Researcher: The target is a saxiphilin-like protein from Argiope bruennichi, possibly a single domain of it: MVLLVSFAFGNAETKCQENRQKAQQSQNIGGYVPQCDANGNYTKLQCVGSAGQCFCVDPSTGKFIKRATTSEECD

The starting binder is a nanobody, numbered sequentially rather than by an antibody scheme: QVQLVESGGGLVQAGGSLRLSCAASGSDIRDYLMGWYRQAPGKQRELVAAIWGDGEPIYADSVKGRFTLSRDNAKNTVYLQMNSLKPEDTAVYYCNVWDEGLYWGQGTQVTVSS

The two are predicted to dock like this:
Amino acid sequence: MVLLVSFAFGNAETKCQENRQKAQQSQNIGGYVPQCDANGNYTKLQCVGSAGQCFCVDPSTGKFIKRATTSEECD
Amino acid sequence: QVQLVESGGGLVQAGGSLRLSCAASGSDIRDYLMGWYRQAPGKQRELVAAIWGDGEPIYADSVKGRFTLSRDNAKNTVYLQMNSLKPEDTAVYYCNVWDEGLYWGQGTQVTVSS
């Protein structure tokens, strides 16, 4: 299938990017907004609201791993 | 499919208490960010409280010390204990979960009269 080349290169929407757009469109005050890296994966550190409430996640799924305050803790 | 069912809303006098429940199915709440949000008429929906995994709950400044978020992993349910309620807490309260996608409950009305 030609869509094998559709694994998210460049501007194709990834799951993280889709969820980020949904969060931004809802315009919830103080709510979670997924943070995505340059490749469209979840950054390994995700934060809700101010930077003091952060967590390590699986970059491909966004699934919780543990609480953290720095990205180095997610290695 | 992920489903969230909220309950526990109602009419209460100022200073009173309510306990909201959000029962999840199709998702293990331990794995994901669960949140309570509220929306008063004519206002934007706002985060009230959230919990991610087995971390400590997060609260909006307006509810700190009055509201307590907890969960029962065996029942796959989160609770919002709301104490010292004020008329300003009147809103529809929604729960949500970020289980690879974003899922919302139907909402439960909380009305606080003076």

Where do they meet?

Modeller: The nanobody's framework lies along the target loop from Gln27 to Gly31. CDR1 sits by target Lys63, CDR2 covers a hydrophobic patch around target Val48, Phe55 and Phe64, and CDR3 reaches the target helix carrying Asn19. Every structure and every verdict on binding here comes from computation, not measurement.

Researcher: What does Gly55→Ala in CDR2 do?

Modeller: It is predicted to improve binding and becomes the baseline. Glycine only grazes target Phe64 and Arg67, whereas alanine rests against target Phe55 and Phe64. The added methyl probably helps cover this aromatic patch. Elsewhere, binder Leu102 gains contact with target Lys22.

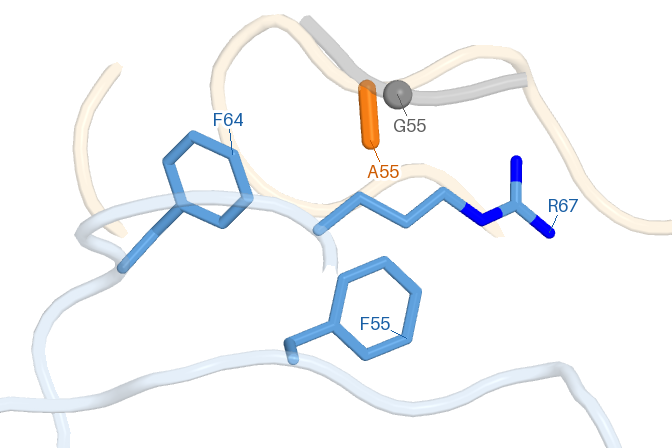
Gly55→Ala, with the old residue in gray, the new in orange, and target Phe55, Phe64 and Arg67 in blue. These views use one predicted model apiece and draw its polar contacts as dashes; some don't hold up in repeat predictions, and the text doesn't count them.

Researcher: And Asp31→Tyr + Trp52→Phe, in CDR1 and CDR2?

Modeller: The pair is predicted to be neutral, so the baseline stays. Tyr31 keeps the backbone hydrogen bond to target Phe64 but leaves target Lys63. The smaller ring at 52 holds target Phe55 and Phe64 while giving up Tyr32, Gln46, Val48 and Val57, and binder Ala55 loses its packing. The contacts don't explain why this costs so little.

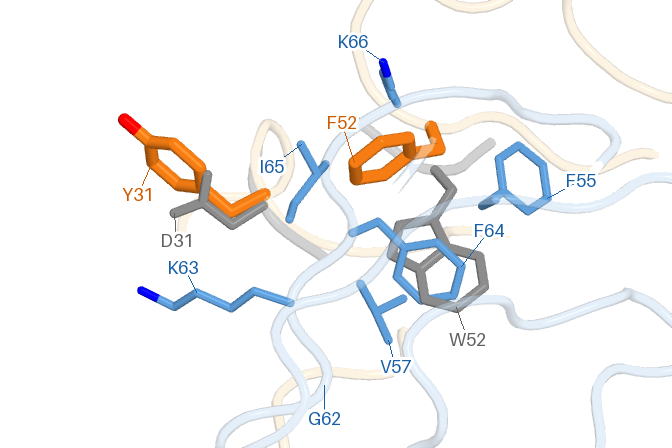
Asp31→Tyr + Trp52→Phe, with target residues including Phe55, Val57, Lys63 and Phe64.

Researcher: What about Tyr32→Phe + Glu100→Ser, in CDR1 and CDR3?

Modeller: That variant comes out level and is not kept. Binder Phe32 leans on target Lys63 as the tyrosine does, suggesting the hydroxyl adds little. Ser100 preserves the backbone hydrogen bond to target Asn19 and touches target Lys15.

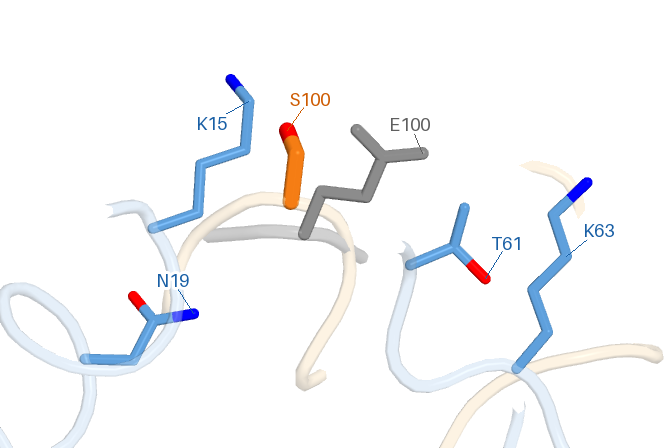
Glu100→Ser, with target Lys15, Asn19, Thr61 and Lys63.

Researcher: How does Leu102→Phe in CDR3 fare?

Modeller: It comes out behind in the prediction. The ring trades leucine's contact with target Lys22 for target Ala23, Tyr32 and Pro34. Meanwhile binder Glu100 loses its backbone bond to target Asn19, and binder Trp52 leaves target Gln46. In this version of the loop, accommodating the ring may cost more than its packing returns.

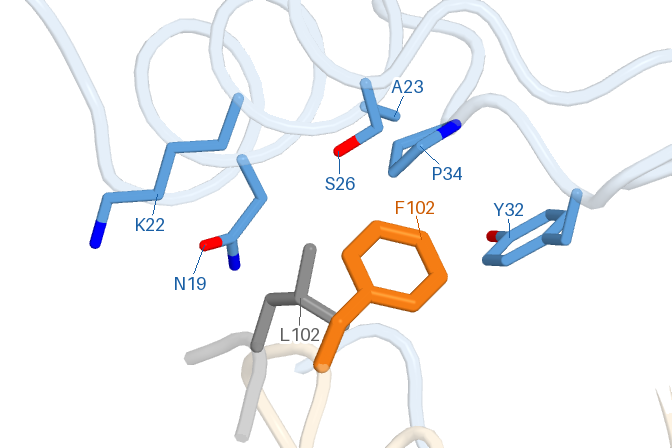
Leu102→Phe, with target residues including Lys22, Ala23, Tyr32 and Pro34.

Researcher: What happens with Tyr32→Asn in CDR1?

Modeller: The modelled interface improves, and Asn32 joins Ala55 in the baseline. Where tyrosine simply lies against target Lys63, asparagine forms a hydrogen bond, plausibly a better match for an amine-tipped side chain. Neighbours adjust too: binder Leu33 gains target Phe64, and binder Trp52 exchanges target Tyr32 and Gln46 for the strand residues Ile65 and Lys66.

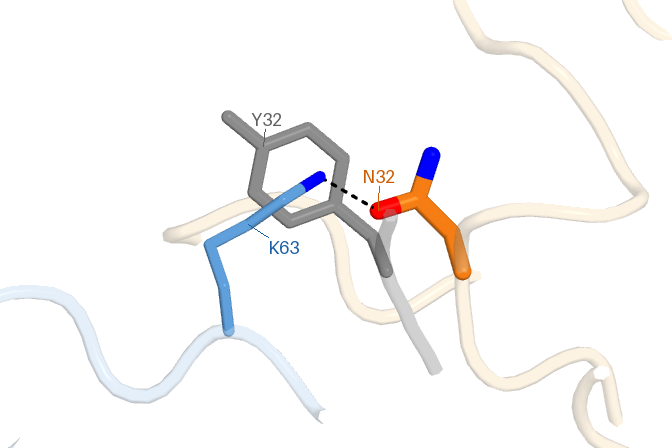
Tyr32→Asn in the binder, beside target Lys63.

Researcher: And Gly101→Tyr in CDR3?

Modeller: Predicted binding is about the same, so glycine stays. It hardly reaches target Asn19, while tyrosine lies against target Lys15. An extra contact with a flexible lysine may be worth little.

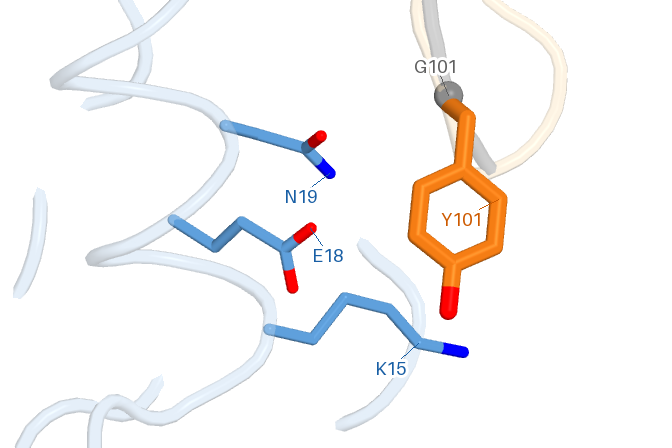
Gly101→Tyr, with target Lys15, Glu18 and Asn19.

Researcher: What about Trp98→Tyr + Asp99→Phe in the same loop?

Modeller: Together they are predicted to weaken binding greatly. Tyr98 retains tryptophan's contacts with target Asn19, Tyr32 and Pro34, though not Ala23. Phe99 cannot replace aspartate's salt bridge to target Lys63, and binder Asn32 loses its bond to that lysine as well. Stripping the lysine of polar partners is a plausible cause, but neither mutation is isolated.

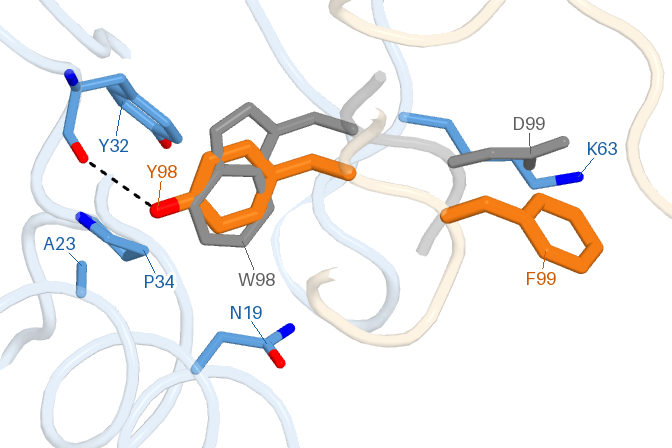
Trp98→Tyr + Asp99→Phe, with target Asn19, Ala23, Tyr32, Pro34 and Lys63.

Researcher: And Ala55→Lys + Asp99→Trp, in CDR2 and CDR3?

Modeller: This variant falls far behind in the prediction. It has no reliable placement on the target, so its contacts can't be read. In the baseline, Ala55 touches target Phe55 and Asp99 pairs with target Lys63. Putting charge at the aromatic patch, removing it beside the lysine, or both could be responsible.

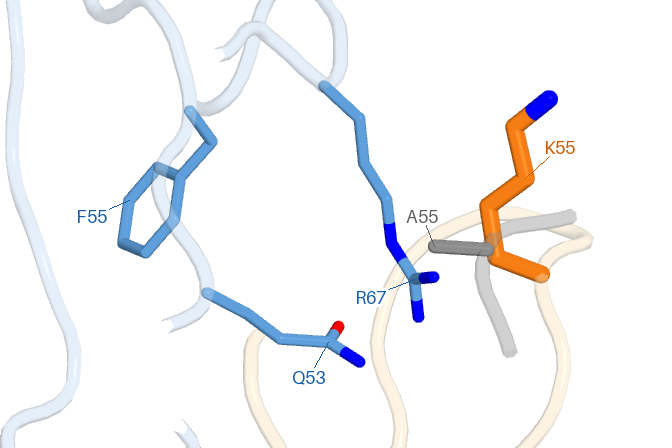
Ala55→Lys, with target Gln53, Phe55 and Arg67.

Researcher: What does Asp31→Asn do in CDR1?

Modeller: It is predicted to be neutral and is not carried forward. Both residues only brush target Lys63, so the charge here seems unimportant.

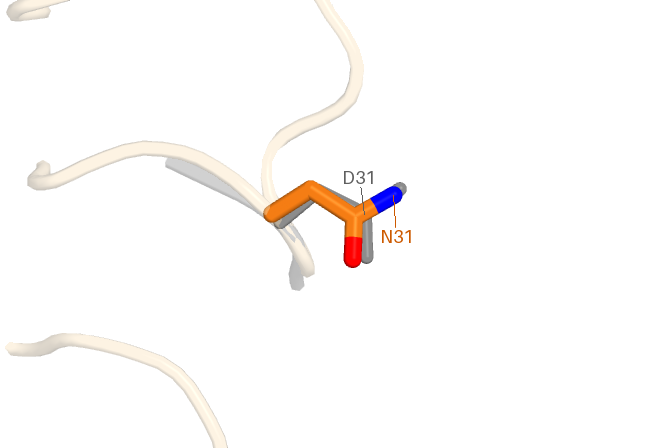
Asp31→Asn, with no target residue near enough to draw.

Researcher: How about Ile58→Arg in CDR2?

Modeller: The modelled interface deteriorates sharply. Isoleucine sits against target Val48 and Gln53, and arginine gives up both for a hydrogen bond to the backbone of target Gly30. Binder Arg45 also loses its packing on target Asn28, and binder Glu100 its bond to target Asn19. The new polar link apparently cannot repay these losses.

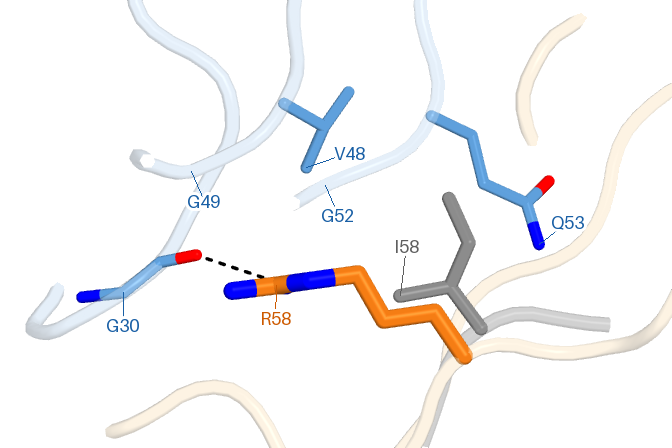
Ile58→Arg, with target residues including Gly30, Val48 and Gln53.

Researcher: And Ile58→Tyr?

Modeller: It is predicted to be strongly deleterious. Tyrosine keeps target Gln53 but meets target Ala51 instead of Val48. Packing also disappears between binder Arg45 and target Asn28, and between binder Ala55 and target Phe55. A long, flat ring may fit poorly where a branched aliphatic chain sits.

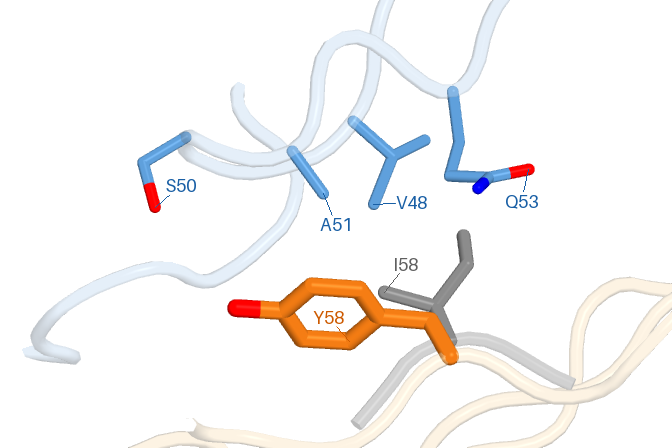
Ile58→Tyr, with target Val48, Ser50, Ala51 and Gln53.

Researcher: What does the reversion Ala55→Gly show?

Modeller: It is predicted to impair binding, so alanine stays. Contact with target Phe55 vanishes, leaving a faint touch on target Arg67, and binder Glu56 loses its backbone hydrogen bond to target Gln53. The methyl may both supply packing and steady CDR2.

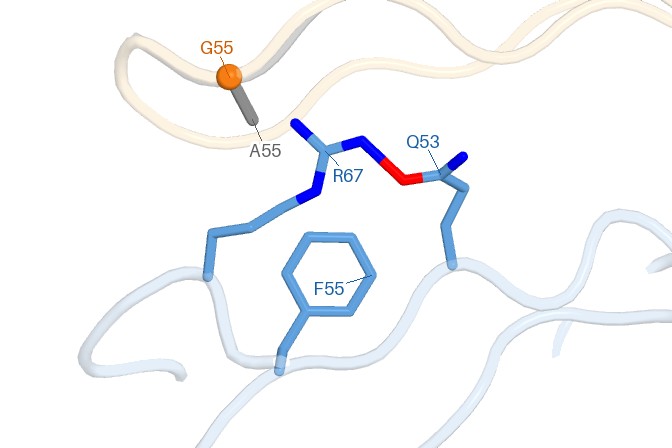
Ala55→Gly, with target Gln53, Phe55 and Arg67.

Researcher: And Glu100→Gly in CDR3?

Modeller: It comes out behind in the prediction. In this baseline, glutamate forms a salt bridge with target Lys15 and lies against target Thr61 and Lys63. Glycine keeps only the backbone bond to target Asn19. Since serine is tolerated in an earlier pair, the cost may come from having no side chain, or a looser loop, more than from losing the charge.

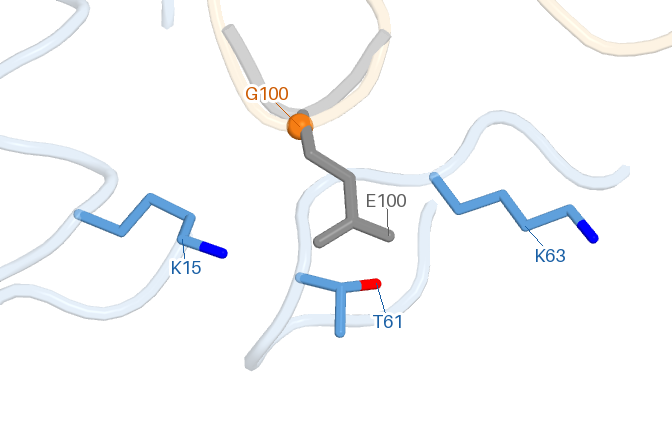
Glu100→Gly, with target Lys15, Thr61 and Lys63.

Researcher: What about Pro57→Leu in CDR2?

Modeller: Predicted binding weakens greatly. Proline scarcely meets target Gln53, and leucine makes no consistent contact. Its neighbours suffer, however: binder Ala55 leaves target Phe55, and binder Glu56 loses its bond to target Gln53. Proline's restricted backbone probably holds them in position.

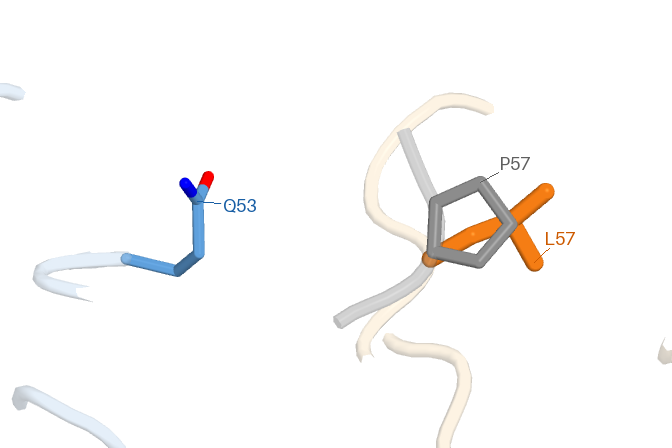
Pro57→Leu, with target Gln53.

Researcher: How does Asn32→Ser + Glu56→Asp fare, across CDR1 and CDR2?

Modeller: The modelled interface deteriorates. The shorter Ser32 loses the hydrogen bond to target Lys63, while Asp56 keeps the backbone bond to target Gln53. That points toward position 32 without proving it, especially as binder Trp98 rearranges its contacts and binder Glu100 loses its bond to target Asn19.

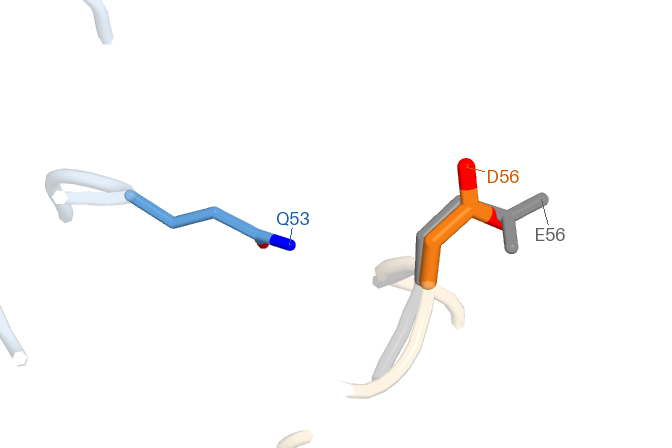
Glu56→Asp, with target Gln53.

Researcher: And Ile58→Val in CDR2?

Modeller: It lands far behind in the prediction, despite being just one carbon smaller. Valine touches target Ala51 and Gln53 but misses Val48. Arginine, tyrosine and valine all lose that contact, along with binder Arg45's packing on target Asn28, so isoleucine's particular reach and shape seem to matter.

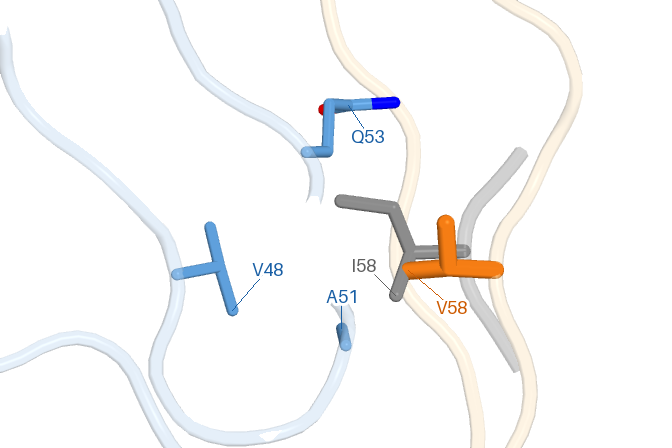
Ile58→Val, with target Val48, Ala51 and Gln53.

Researcher: What about Gly101→Asp + Leu102→Phe in CDR3?

Modeller: The pair is predicted to strengthen binding, and both enter the baseline. The old residues only skim target Asn19. Now Asp101 forms a salt bridge with target Lys22, and Phe102 nestles among target Asn19, Lys22, Ala23, Tyr32 and Pro34. Binder Trp98 leaves target Ala23 and gains target Tyr42 and a hydrogen bond to the backbone of target Gly62.

Leu102→Phe alone comes out behind, so context appears to matter. Here binder Glu100 keeps its bond to target Asn19. Replacing glycine may help the loop seat the ring, but this background also carries binder Asn32, so the credit can't be assigned.

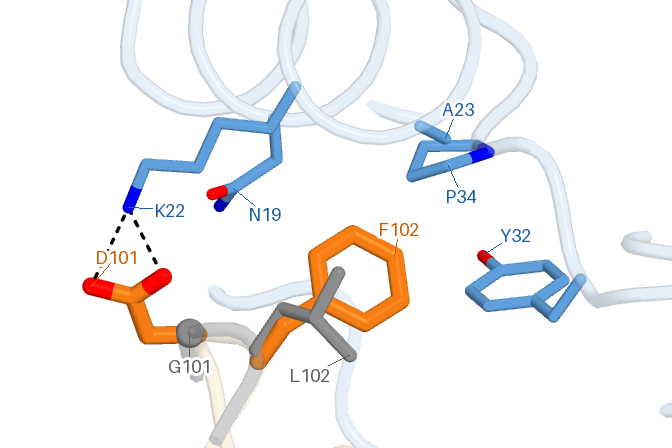
Gly101→Asp + Leu102→Phe, with target Asn19, Lys22, Ala23, Tyr32 and Pro34.

Researcher: What does Asp101→Asn do?

Modeller: It comes out level in the prediction, and aspartate stays. The salt bridge to target Lys22 disappears, and asparagine only grazes target Lys15 and Asn19. That bridge therefore seems dispensable, and unlikely to explain the pair's gain by itself.

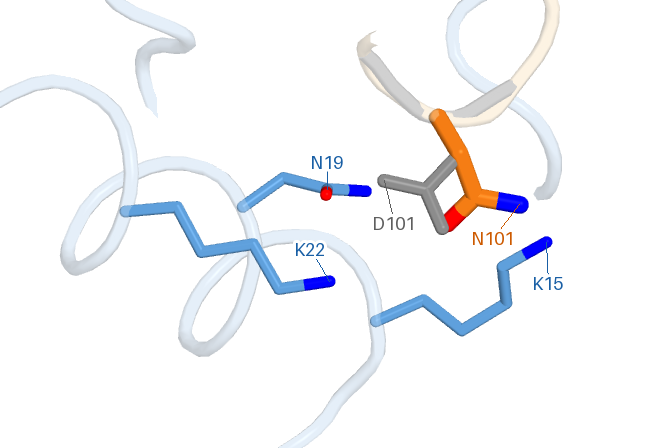
Asp101→Asn, with target Lys15, Asn19 and Lys22.

Researcher: And Leu33→Trp in CDR1?

Modeller: It is predicted to impair binding severely. Tryptophan keeps target Tyr32 but swaps target Phe64 for Val48. Binder Asn32 loses its bond to target Lys63, and binder Trp52 comes away from target Ile65 and Lys66. The bulky ring probably displaces its neighbours.

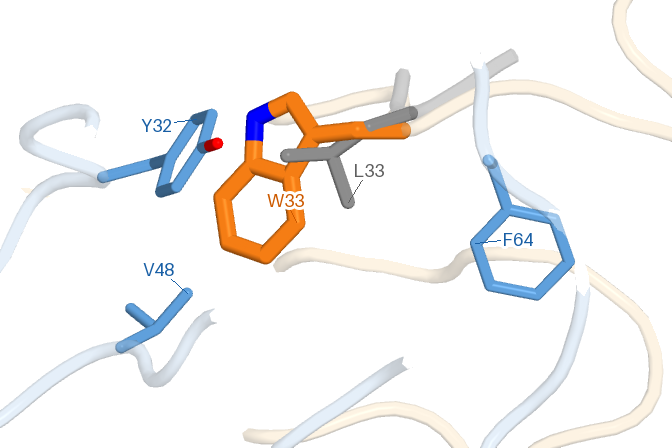
Leu33→Trp, with target Tyr32, Val48 and Phe64.

Researcher: Which design is best overall?

Modeller: The one carrying Tyr32→Asn + Gly55→Ala + Gly101→Asp + Leu102→Phe. It comes out far ahead of the start in the prediction, with a confidently modelled interface.

Its sequence is: QVQLVESGGGLVQAGGSLRLSCAASGSDIRDNLMGWYRQAPGKQRELVAAIWGDAEPIYADSVKGRFTLSRDNAKNTVYLQMNSLKPEDTAVYYCNVWDEDFYWGQGTQVTVSS

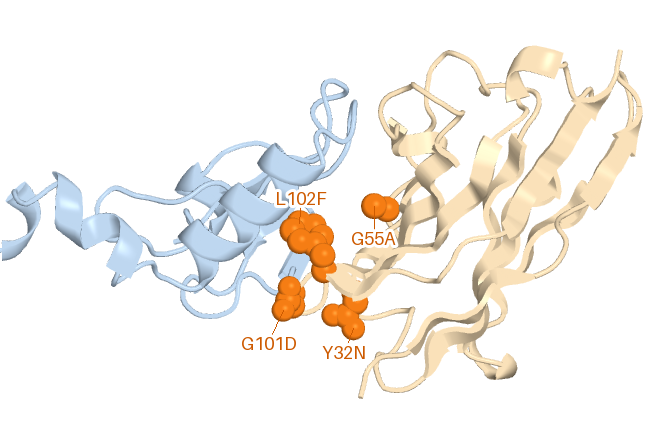
The whole final complex, with the target pale blue, the binder pale orange and side chains that differ from the start as orange spheres.

Researcher: So what does this target want from a binder?

Modeller: The predictions favor closely fitted side chains on its hydrophobic patch: binder Ile58 against target Val48, Ala55 against target Phe55, and Leu33 against target Tyr32 and Phe64, with binder Pro57 probably shaping CDR2. Around target Lys63 they favor polar partners, namely binder Asn32 and Asp99. Where the target's helix meets its Tyr32 and Pro34, they favor the binder's aromatic Trp98 and Phe102, although the latter succeeds only in designs with Asn32 and with aspartate or asparagine at 101. Framework residues 37 and 44 to 47 hold the target loop around Ile29, but no variant tests them.

Binder positions 31 and 101 appear not to need their charge, and 52 accepts phenylalanine in one pair. The predictions argue against reshaping Ile58, replacing Pro57, enlarging Leu33, putting glycine at 55 or 100, and combinations that swap Asp99 for an aromatic residue.